Side-chain swaps in a minibinder against a YjgF-like protein

Target, a YjgF-like protein from leotiomyceta: MSYSGRQVFNPESLPSLHPSYSHISSTPLQPTSKLITIAGQVALDAATNTIPSSFGDQVELALANVKTCLDAAGAKITDIINVRQYIVNITEHDYATRVALYGKFMDGHKPPNTLVGVQGLAKKEFLFEIEVMAVLSS

Starting binder: GEPIVLDLSGKNTAREIEAALQSVRERFRERMAALGVSEEDFRILFTEVVAEAVPKMAANGTETAEVTDADLEEARQRVEALRRAQ

Here is the predicted structure of the unmutated complex.
Amino acid sequence: MSYSGRQVFNPESLPSLHPSYSHISSTPLQPTSKLITIAGQVALDAATNTIPSSFGDQVELALANVKTCLDAAGAKITDIINVRQYIVNITEHDYATRVALYGKFMDGHKPPNTLVGVQGLAKKEFLFEIEVMAVLSS
Amino acid sequence: GEPIVLDLSGKNTAREIEAALQSVRERFRERMAALGVSEEDFRILFTEVVAEAVPKMAANGTETAEVTDADLEEARQRVEALRRAQ
Repeated sequence: MSYSGRQVFNPESLPSLHPSYSHISSTPLQPTSKLITIAGQVALDAATNTIPSSFGDQVELALANVKTCLDAAGAKITDIINVRQYIVNITEHDYATRVALYGKFMDGHKPPNTLVGVQGLAKKEFLFEIEVMAVLSS
Repeated sequence: GEPIVLDLSGKNTAREIEAALQSVRERFRERMAALGVSEEDFRILFTEVVAEAVPKMAANGTETAEVTDADLEEARQRVEALRRAQ
């Protein structure tokens, strides 16, 4: 009841093209609400300054880095209102592992999501980047 | 056919998830081949099936999902719809 009113949904005339997302996220804003923007996260292990070589390991680490940022901002997964995923060599990876990792990470939450293939990211070793926005209502 | 069980219980790392998916991948491949799905389309369809099943786990408070023939047909229809749009 406290922050109720966030809705994640599709227009009746425009069902989503993929079960992992919805077209619309609508969040009522209160005077105490905070808009949280998180820079795109890549698979850099800050403690070791290393980048895993496998695509699946990069997805796992990038998601963990998103969680670290959310925690620092005091936001939960269900506070996410928008997601962007950027994939190098998008036709060459095992997407089943990525969608399973993302699905478990999102824990049933299906905010709007953009998924695009890109020619490259900030370093040649990066294969995956994920950017999220969230709203804290309290 | 009997539902195929996707079990991600206790699986949290990419390697554990990949192993769990690989453990059922041939069963899905055989079922889909029997439905006339090409090897090329299998990769797309398997991903769609996983994408549908995992959110259902969270909604049901479980780490397993049963994938029925009806679920496979729904995924086929989504893949066909995307192909017609291209």

All structures and effects on binding described here are computed predictions, not experimental measurements.

1. The first variant swaps binder Ala14 to Lys, Arg43 to Gln and Phe46 to Gln. Ala14 sits against target Gly56, Arg43 hydrogen-bonds to the target His93 backbone, and Phe46 rests on target Ala96. With these swaps, predicted binding weakens sharply. Lys14 gains a salt bridge to target Asp57, but Gln43 loses contact and Gln46 offers Ala96 a polar partner, which may outweigh that gain.

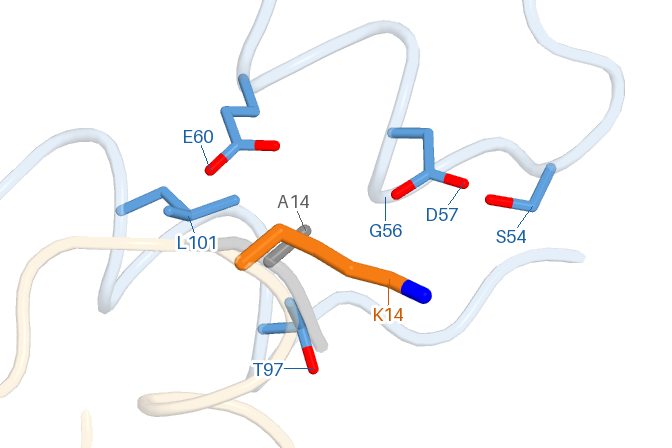
Ala14 to Lys near target Gly56, Asp57 and Glu60, with the old side chain gray, the new one orange and target residues blue. Throughout, dashed lines are the polar contacts of just the one model drawn; the text counts only contacts that most of the models share.

2. Again from the starting design, Arg15 goes to Val, Thr47 to Arg, Glu52 to Ile and Leu82 to Asp. The old residues respectively graze target Asp57, contact target Tyr95 and Val99, meet target Pro19 and touch target Leu17. The variant is predicted to reduce affinity. Arg47 keeps only Tyr95 and Asp82 leaves Leu17, suggesting that charges suit these nonpolar contacts poorly.

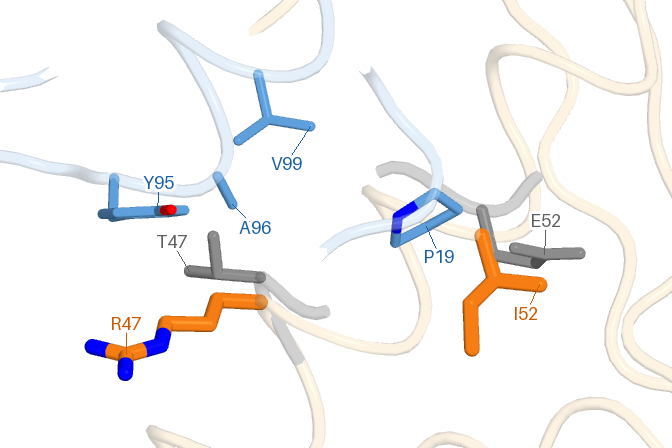
Thr47 to Arg and Glu52 to Ile, with target Pro19, Tyr95 and Val99.

3. Ile17, against target Thr97 and Lys104, becomes Tyr; Glu18, brushing Thr97, becomes His; and Glu52, on target Pro19, becomes Tyr. For modelled binding, the combination is detrimental. Tyr17 reaches target Ala100 and Leu101, and His18 hydrogen-bonds to target Asp94. Binder Lys11 loses its backbone hydrogen bond to Lys104, but the contacts give no clear explanation.

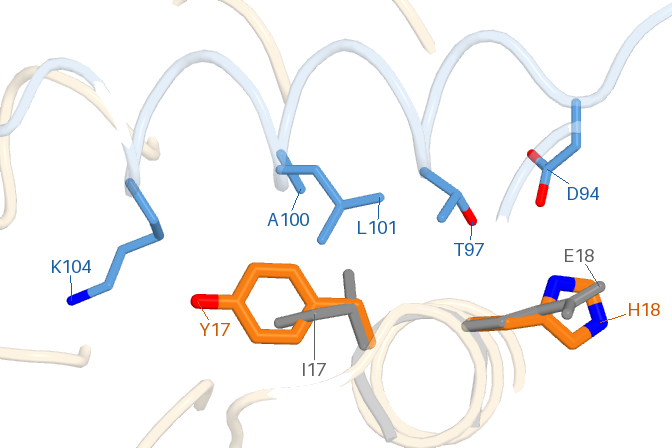
Ile17 to Tyr and Glu18 to His, with target Asp94, Ala100, Leu101 and Lys104.

4. Glu48 goes to His, Pro55 to Asp and Arg78 to Tyr. Glu48 hydrogen-bonds to target His18, Pro55 lies against target Lys110, and Arg78 skims target Leu17 and Pro19. Predicted binding improves, and this variant becomes the current lead. His48 rests against Pro19, Asp55 forms a salt bridge with Lys110, and Tyr78 contacts Leu17 and hydrogen-bonds to its backbone. Charge pairing and a better grip on the target loop may both contribute.

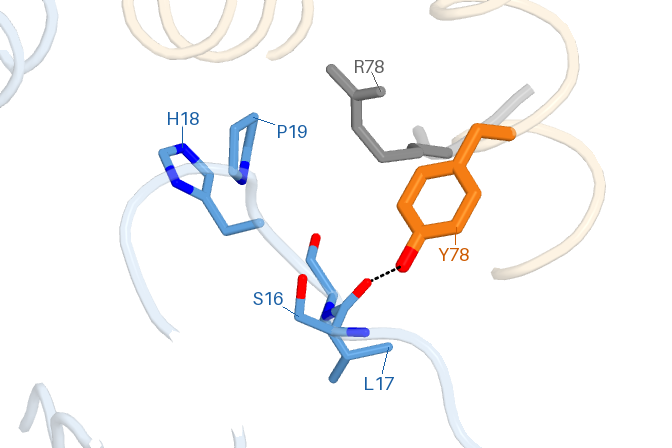
Arg78 to Tyr beside target Leu17, His18 and Pro19.

5. In the current lead, Lys11 becomes Glu, Glu18 Ile, Phe46 Val and Val54 Met. Lys11 makes a backbone hydrogen bond to target Lys104, Glu18 lies near the like-charged target Asp94, Phe46 covers target Ala96, and Val54 contacts target Ala100, Gly103 and Lys104. The variant is expected to reduce affinity greatly. Met54 keeps those partners and Ile18 meets target Thr97, but Glu11 detaches, Val46 hardly reaches Ala96, and binder Ile17 leaves Lys104. Thinner packing is a plausible cause.

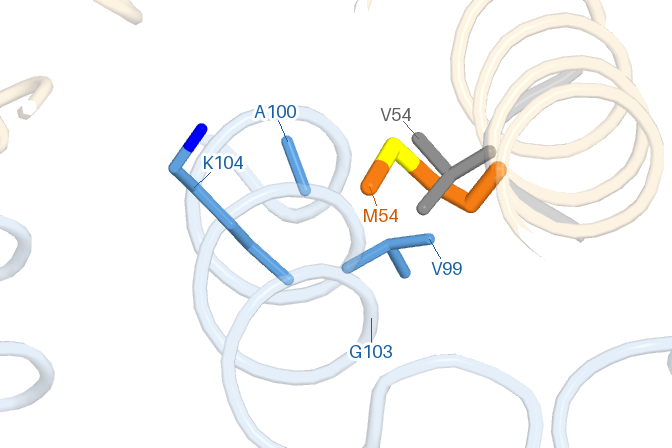
Val54 to Met, with target Ala100, Gly103 and Lys104.

6. Ala14 goes to Val, Arg43 to Gln and Asp55 to Ile. The old residues make hydrogen bonds to target Glu60 and His93 and the salt bridge to target Lys110, respectively. As far as predicted binding goes, this is detrimental. Val14 adds contact with target Leu101 and Ile55 with target Pro19, but all three polar links disappear. The added nonpolar surface apparently cannot replace them.

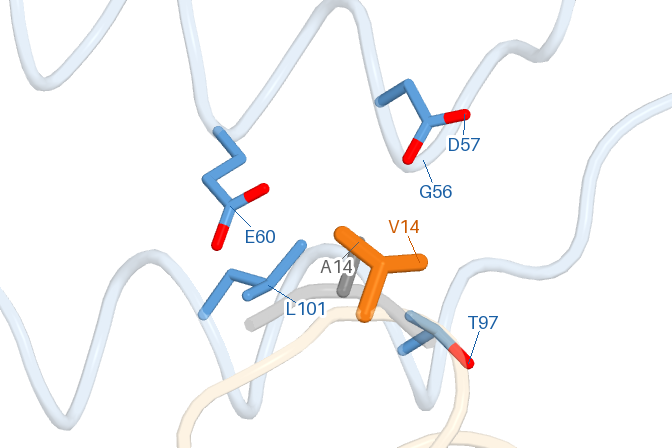
Ala14 to Val, with target Gly56, Glu60 and Leu101.

7. Glu18, near target Asp94, becomes Leu; Ala51, against target Pro19, becomes Asn; and Tyr78, bonded to the target Leu17 backbone, becomes Phe. With these swaps, computed binding weakens. The binder shifts position: Asn51 meets target Tyr95, Phe78 loses contact, and binder Phe46 and Thr47 leave the target helix. The missing tyrosine hydroxyl may matter, although the movement obscures individual effects.

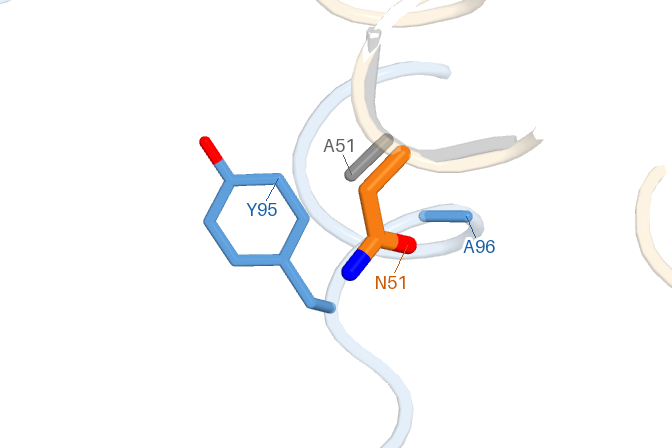
Ala51 to Asn near target Tyr95 and Ala96, with the old binder laid onto the new pose.

8. Leu8 and Arg15, which graze target Lys104 and Asp57 respectively, both become Glu. Glu18, near target Asp94, becomes Ile, and Arg43, bonded to target His93, becomes Tyr. A large reduction in affinity is predicted. Tyr43 contacts target Tyr95 and bonds to its backbone, but binder Ile17 and Val54 lose Lys104, and Thr47 loses target Val99. This looser packing, and the acid now near Asp57, may be responsible.

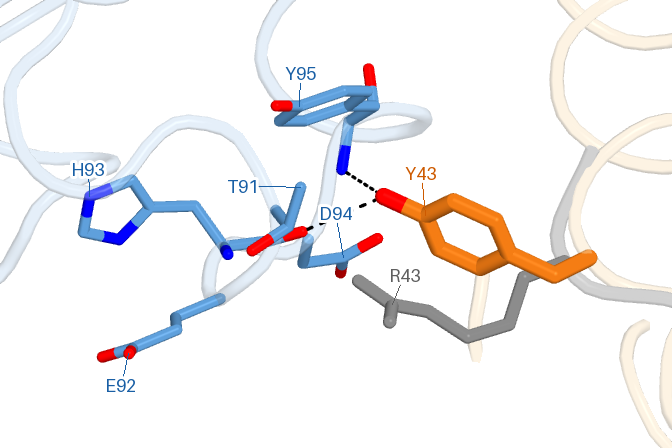
Arg43 to Tyr, with target His93, Asp94 and Tyr95.

9. Ile17 goes to Tyr, Glu18 to Phe and Leu21 to Tyr. Ile17 contacts target Leu101 and Lys104, Glu18 neighbors target Asp94, and Leu21 covers target Ala96 and Thr97. The swaps are strongly detrimental to modelled binding. Tyr21 hydrogen-bonds to Asp94 and Thr97, yet binder Lys11 and Glu63 lose their polar links to Lys104. The rings may be too bulky for this face of the binder's first helix.

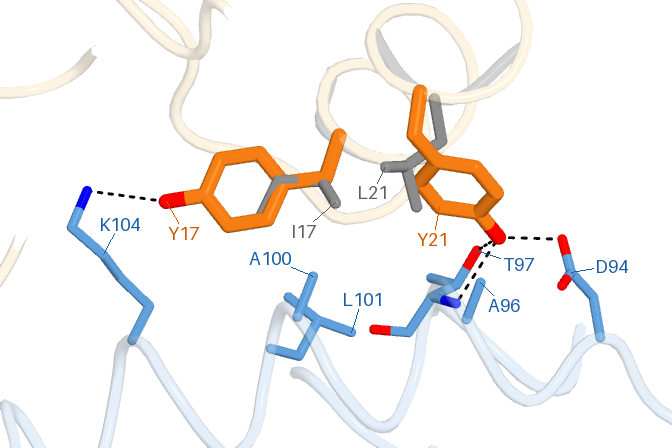
Ile17 to Tyr and Leu21 to Tyr, with target Asp94, Thr97, Leu101 and Lys104.

10. Ala14 becomes Ser, His48 Asn, Glu52 Thr and Ala70 Glu. Ala14 abuts target Gly56, His48 and Glu52 touch target Pro19, and Ala70 has no lasting contact. Predicted binding holds about steady, and the current lead is retained. Ser14 adds hydrogen bonds to target Asp57 and Glu60, while Asn48 and Thr52 only skim Pro19 and binder Tyr78 loses its hydrogen bond. Gains and losses may cancel.

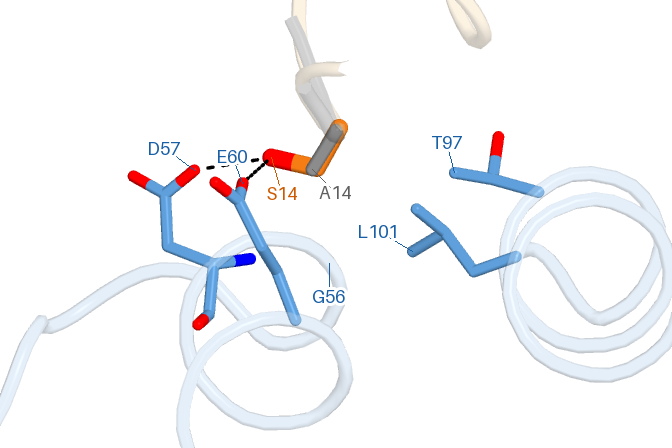
Ala14 to Ser, with target Gly56, Asp57 and Glu60.

11. Arg43 goes to Lys, Leu45 to Ala, Thr47 to Ser and Thr64 to Val. Arg43 bonds to the target His93 backbone and Thr47 contacts target Tyr95 and Val99; the other two make no stable contact. The variant is predicted to enhance affinity and becomes the current lead. Lys43 bonds to the target Thr91 backbone and joins Ser47 and binder Ile44 against Tyr95. Smaller side chains may let the binder's second helix settle around that ring, though no swap is isolated.

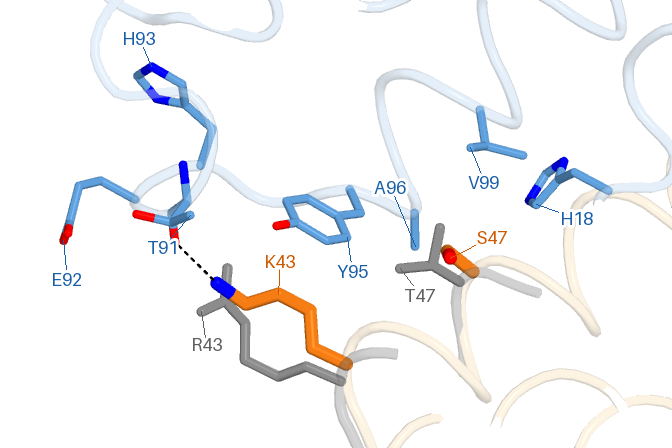
Thr47 to Ser and Arg43 to Lys, with target Thr91, His93, Tyr95 and Val99.

12. In this new lead, Leu21, on target Ala96, becomes Tyr; Ser47, on target Tyr95, becomes Val; and Tyr78, on target Leu17 and His18, becomes Ile. For computed binding, the set is highly detrimental. Tyr21 hydrogen-bonds to target Asp94 and Thr97, and Val47 reaches target Val99. However, Ile78 scarcely touches Leu17, and binder Lys43 and Ile44 leave Tyr95, suggesting that both regions loosen.

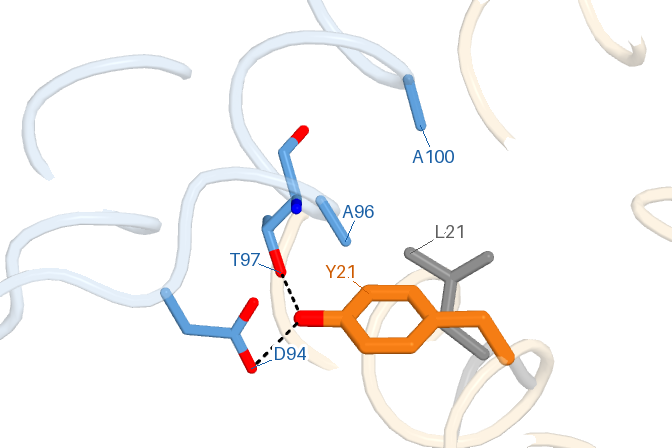
Leu21 to Tyr, with target Asp94, Ala96 and Thr97.

13. Gln22 goes to Asn, Lys43 to Arg, Arg76 to Lys and Gln77 to Arg. Only Lys43 engages the target, at Thr91 and Tyr95. Predicted binding stays about the same, and the current lead stands. Arg43 keeps Tyr95 without bonding to Thr91, and the others remain out of contact, so that hydrogen bond appears dispensable.

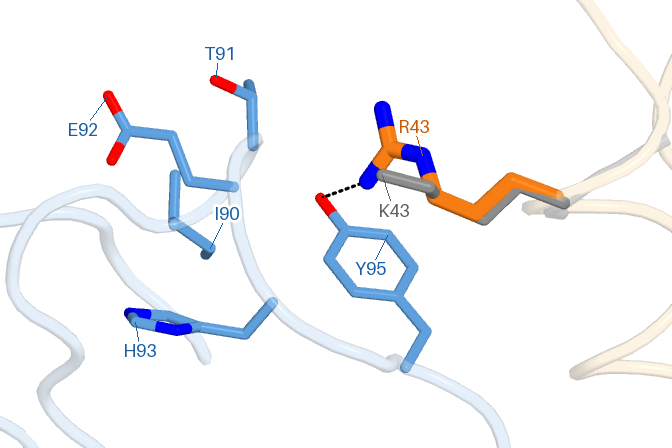
Lys43 to Arg, with target Thr91 and Tyr95.

14. Glu18 becomes Asp, Ser47 Arg, Val50 Ile and Glu63 Tyr. The old residues respectively neighbor target Asp94, touch target Tyr95, contact target Ala100 and form a salt bridge with target Lys104. The variant is expected to reduce affinity. The binder moves, with Arg47, Lys43 and Ile50 losing their partners. Asp18 bonds to target Thr97, while Tyr63 touches Lys104 without pairing its charge. Crowding at positions 47 and 50 may drive the shift.

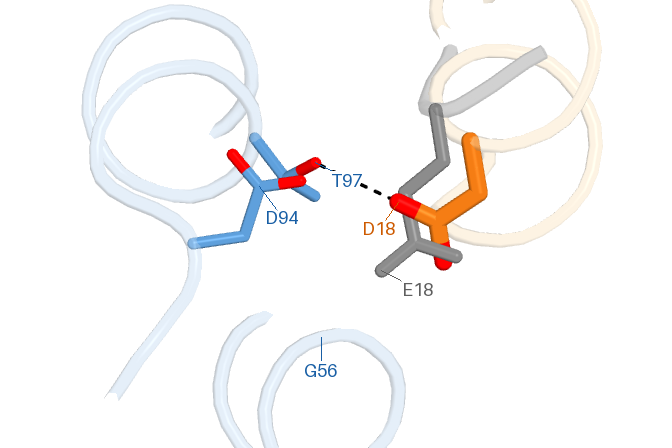
Glu18 to Asp, with target Asp94 and Thr97.

15. Asn12 goes to Leu, Leu21 to Val, Val54 to Ile and Tyr78 to Gln. Asn12 grazes target Leu101, Leu21 meets target Ala96, Val54 spans target Ala100, Gly103 and Lys104, and Tyr78 holds target Leu17 and His18. The effect on predicted binding is detrimental. Val21 keeps Ala96, but Ile54 loses Lys104, Gln78 detaches, and binder Lys43 and Ile44 leave target Tyr95. These losses probably add up.

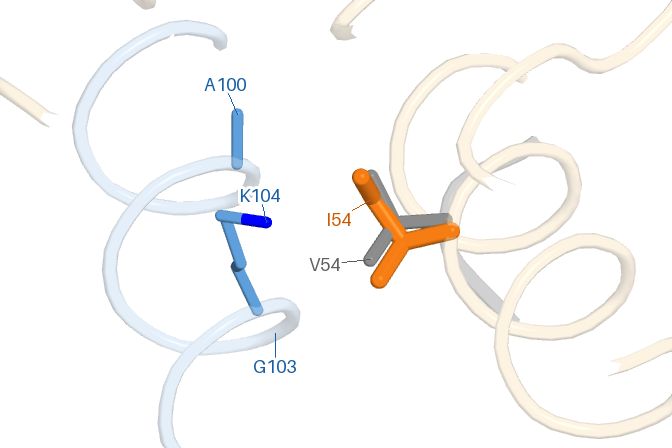
Val54 to Ile, with target Ala100, Gly103 and Lys104.

16. Leu8, brushing target Lys104, becomes Tyr; Glu18, near target Asp94, becomes Ile; and Val54, against target Ala100, Gly103 and Lys104, becomes Leu. With these swaps, modelled binding weakens. Tyr8 remains peripheral, Ile18 meets target Thr97, and Leu54 keeps the same partners. Binder Lys43 loses its bond to target Thr91, but that seemed dispensable in variant 13, so the contacts leave this decline unexplained.

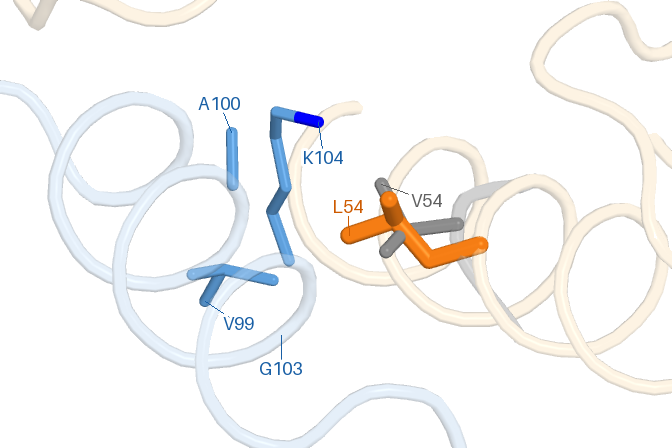
Val54 to Leu, with target Ala100, Gly103 and Lys104.

The best design is variant 11, which retains the swaps of variant 4. It has a confidently modelled interface and is predicted to bind far better than the starting design.

Final binder: GEPIVLDLSGKNTAREIEAALQSVRERFRERMAALGVSEEDFKIAFSHVVAEAVDKMAANGTEVAEVTDADLEEARQYVEALRRAQ

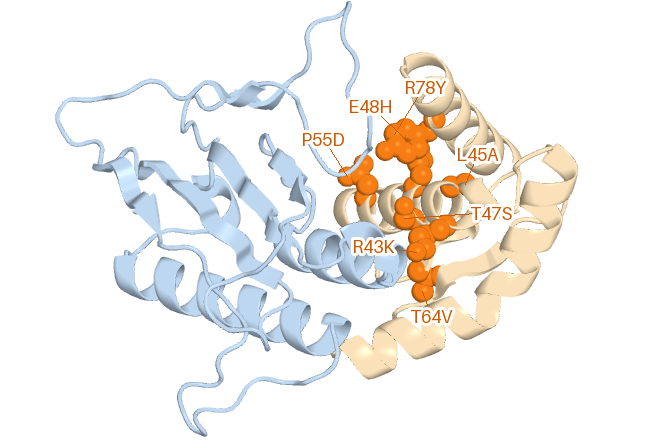
The final complex, with the target pale blue, the binder pale orange and side chains that differ from the start as orange spheres.

Because the swaps come in groups, preferences at single positions are inferences. The predictions favor covering the target helix from Tyr95 to Lys104 with binder Ile17, Leu21, Phe46, Val50 and Val54. Around target Tyr95, they favor Lys or Arg at binder position 43, Ile44 and a small Ser47. Against target Gly56, position 14 suits Ala or Ser. Acidic binder residues at 55 and 63 pair with target Lys110 and Lys104, while binder His48, Ala51 and Tyr78 hold the target loop from Leu17 to Pro19.

The predictions disfavor variants with aromatic rings at binder positions 17 or 21, Gln at 43, Arg at 47, larger side chains at 54, or a replacement for Tyr78. Every variant replacing binder Glu18 also fares worse, despite its proximity to the like-charged target Asp94. Added bulk or new hydrogen bonds rarely appear to compensate for disturbing these existing contacts.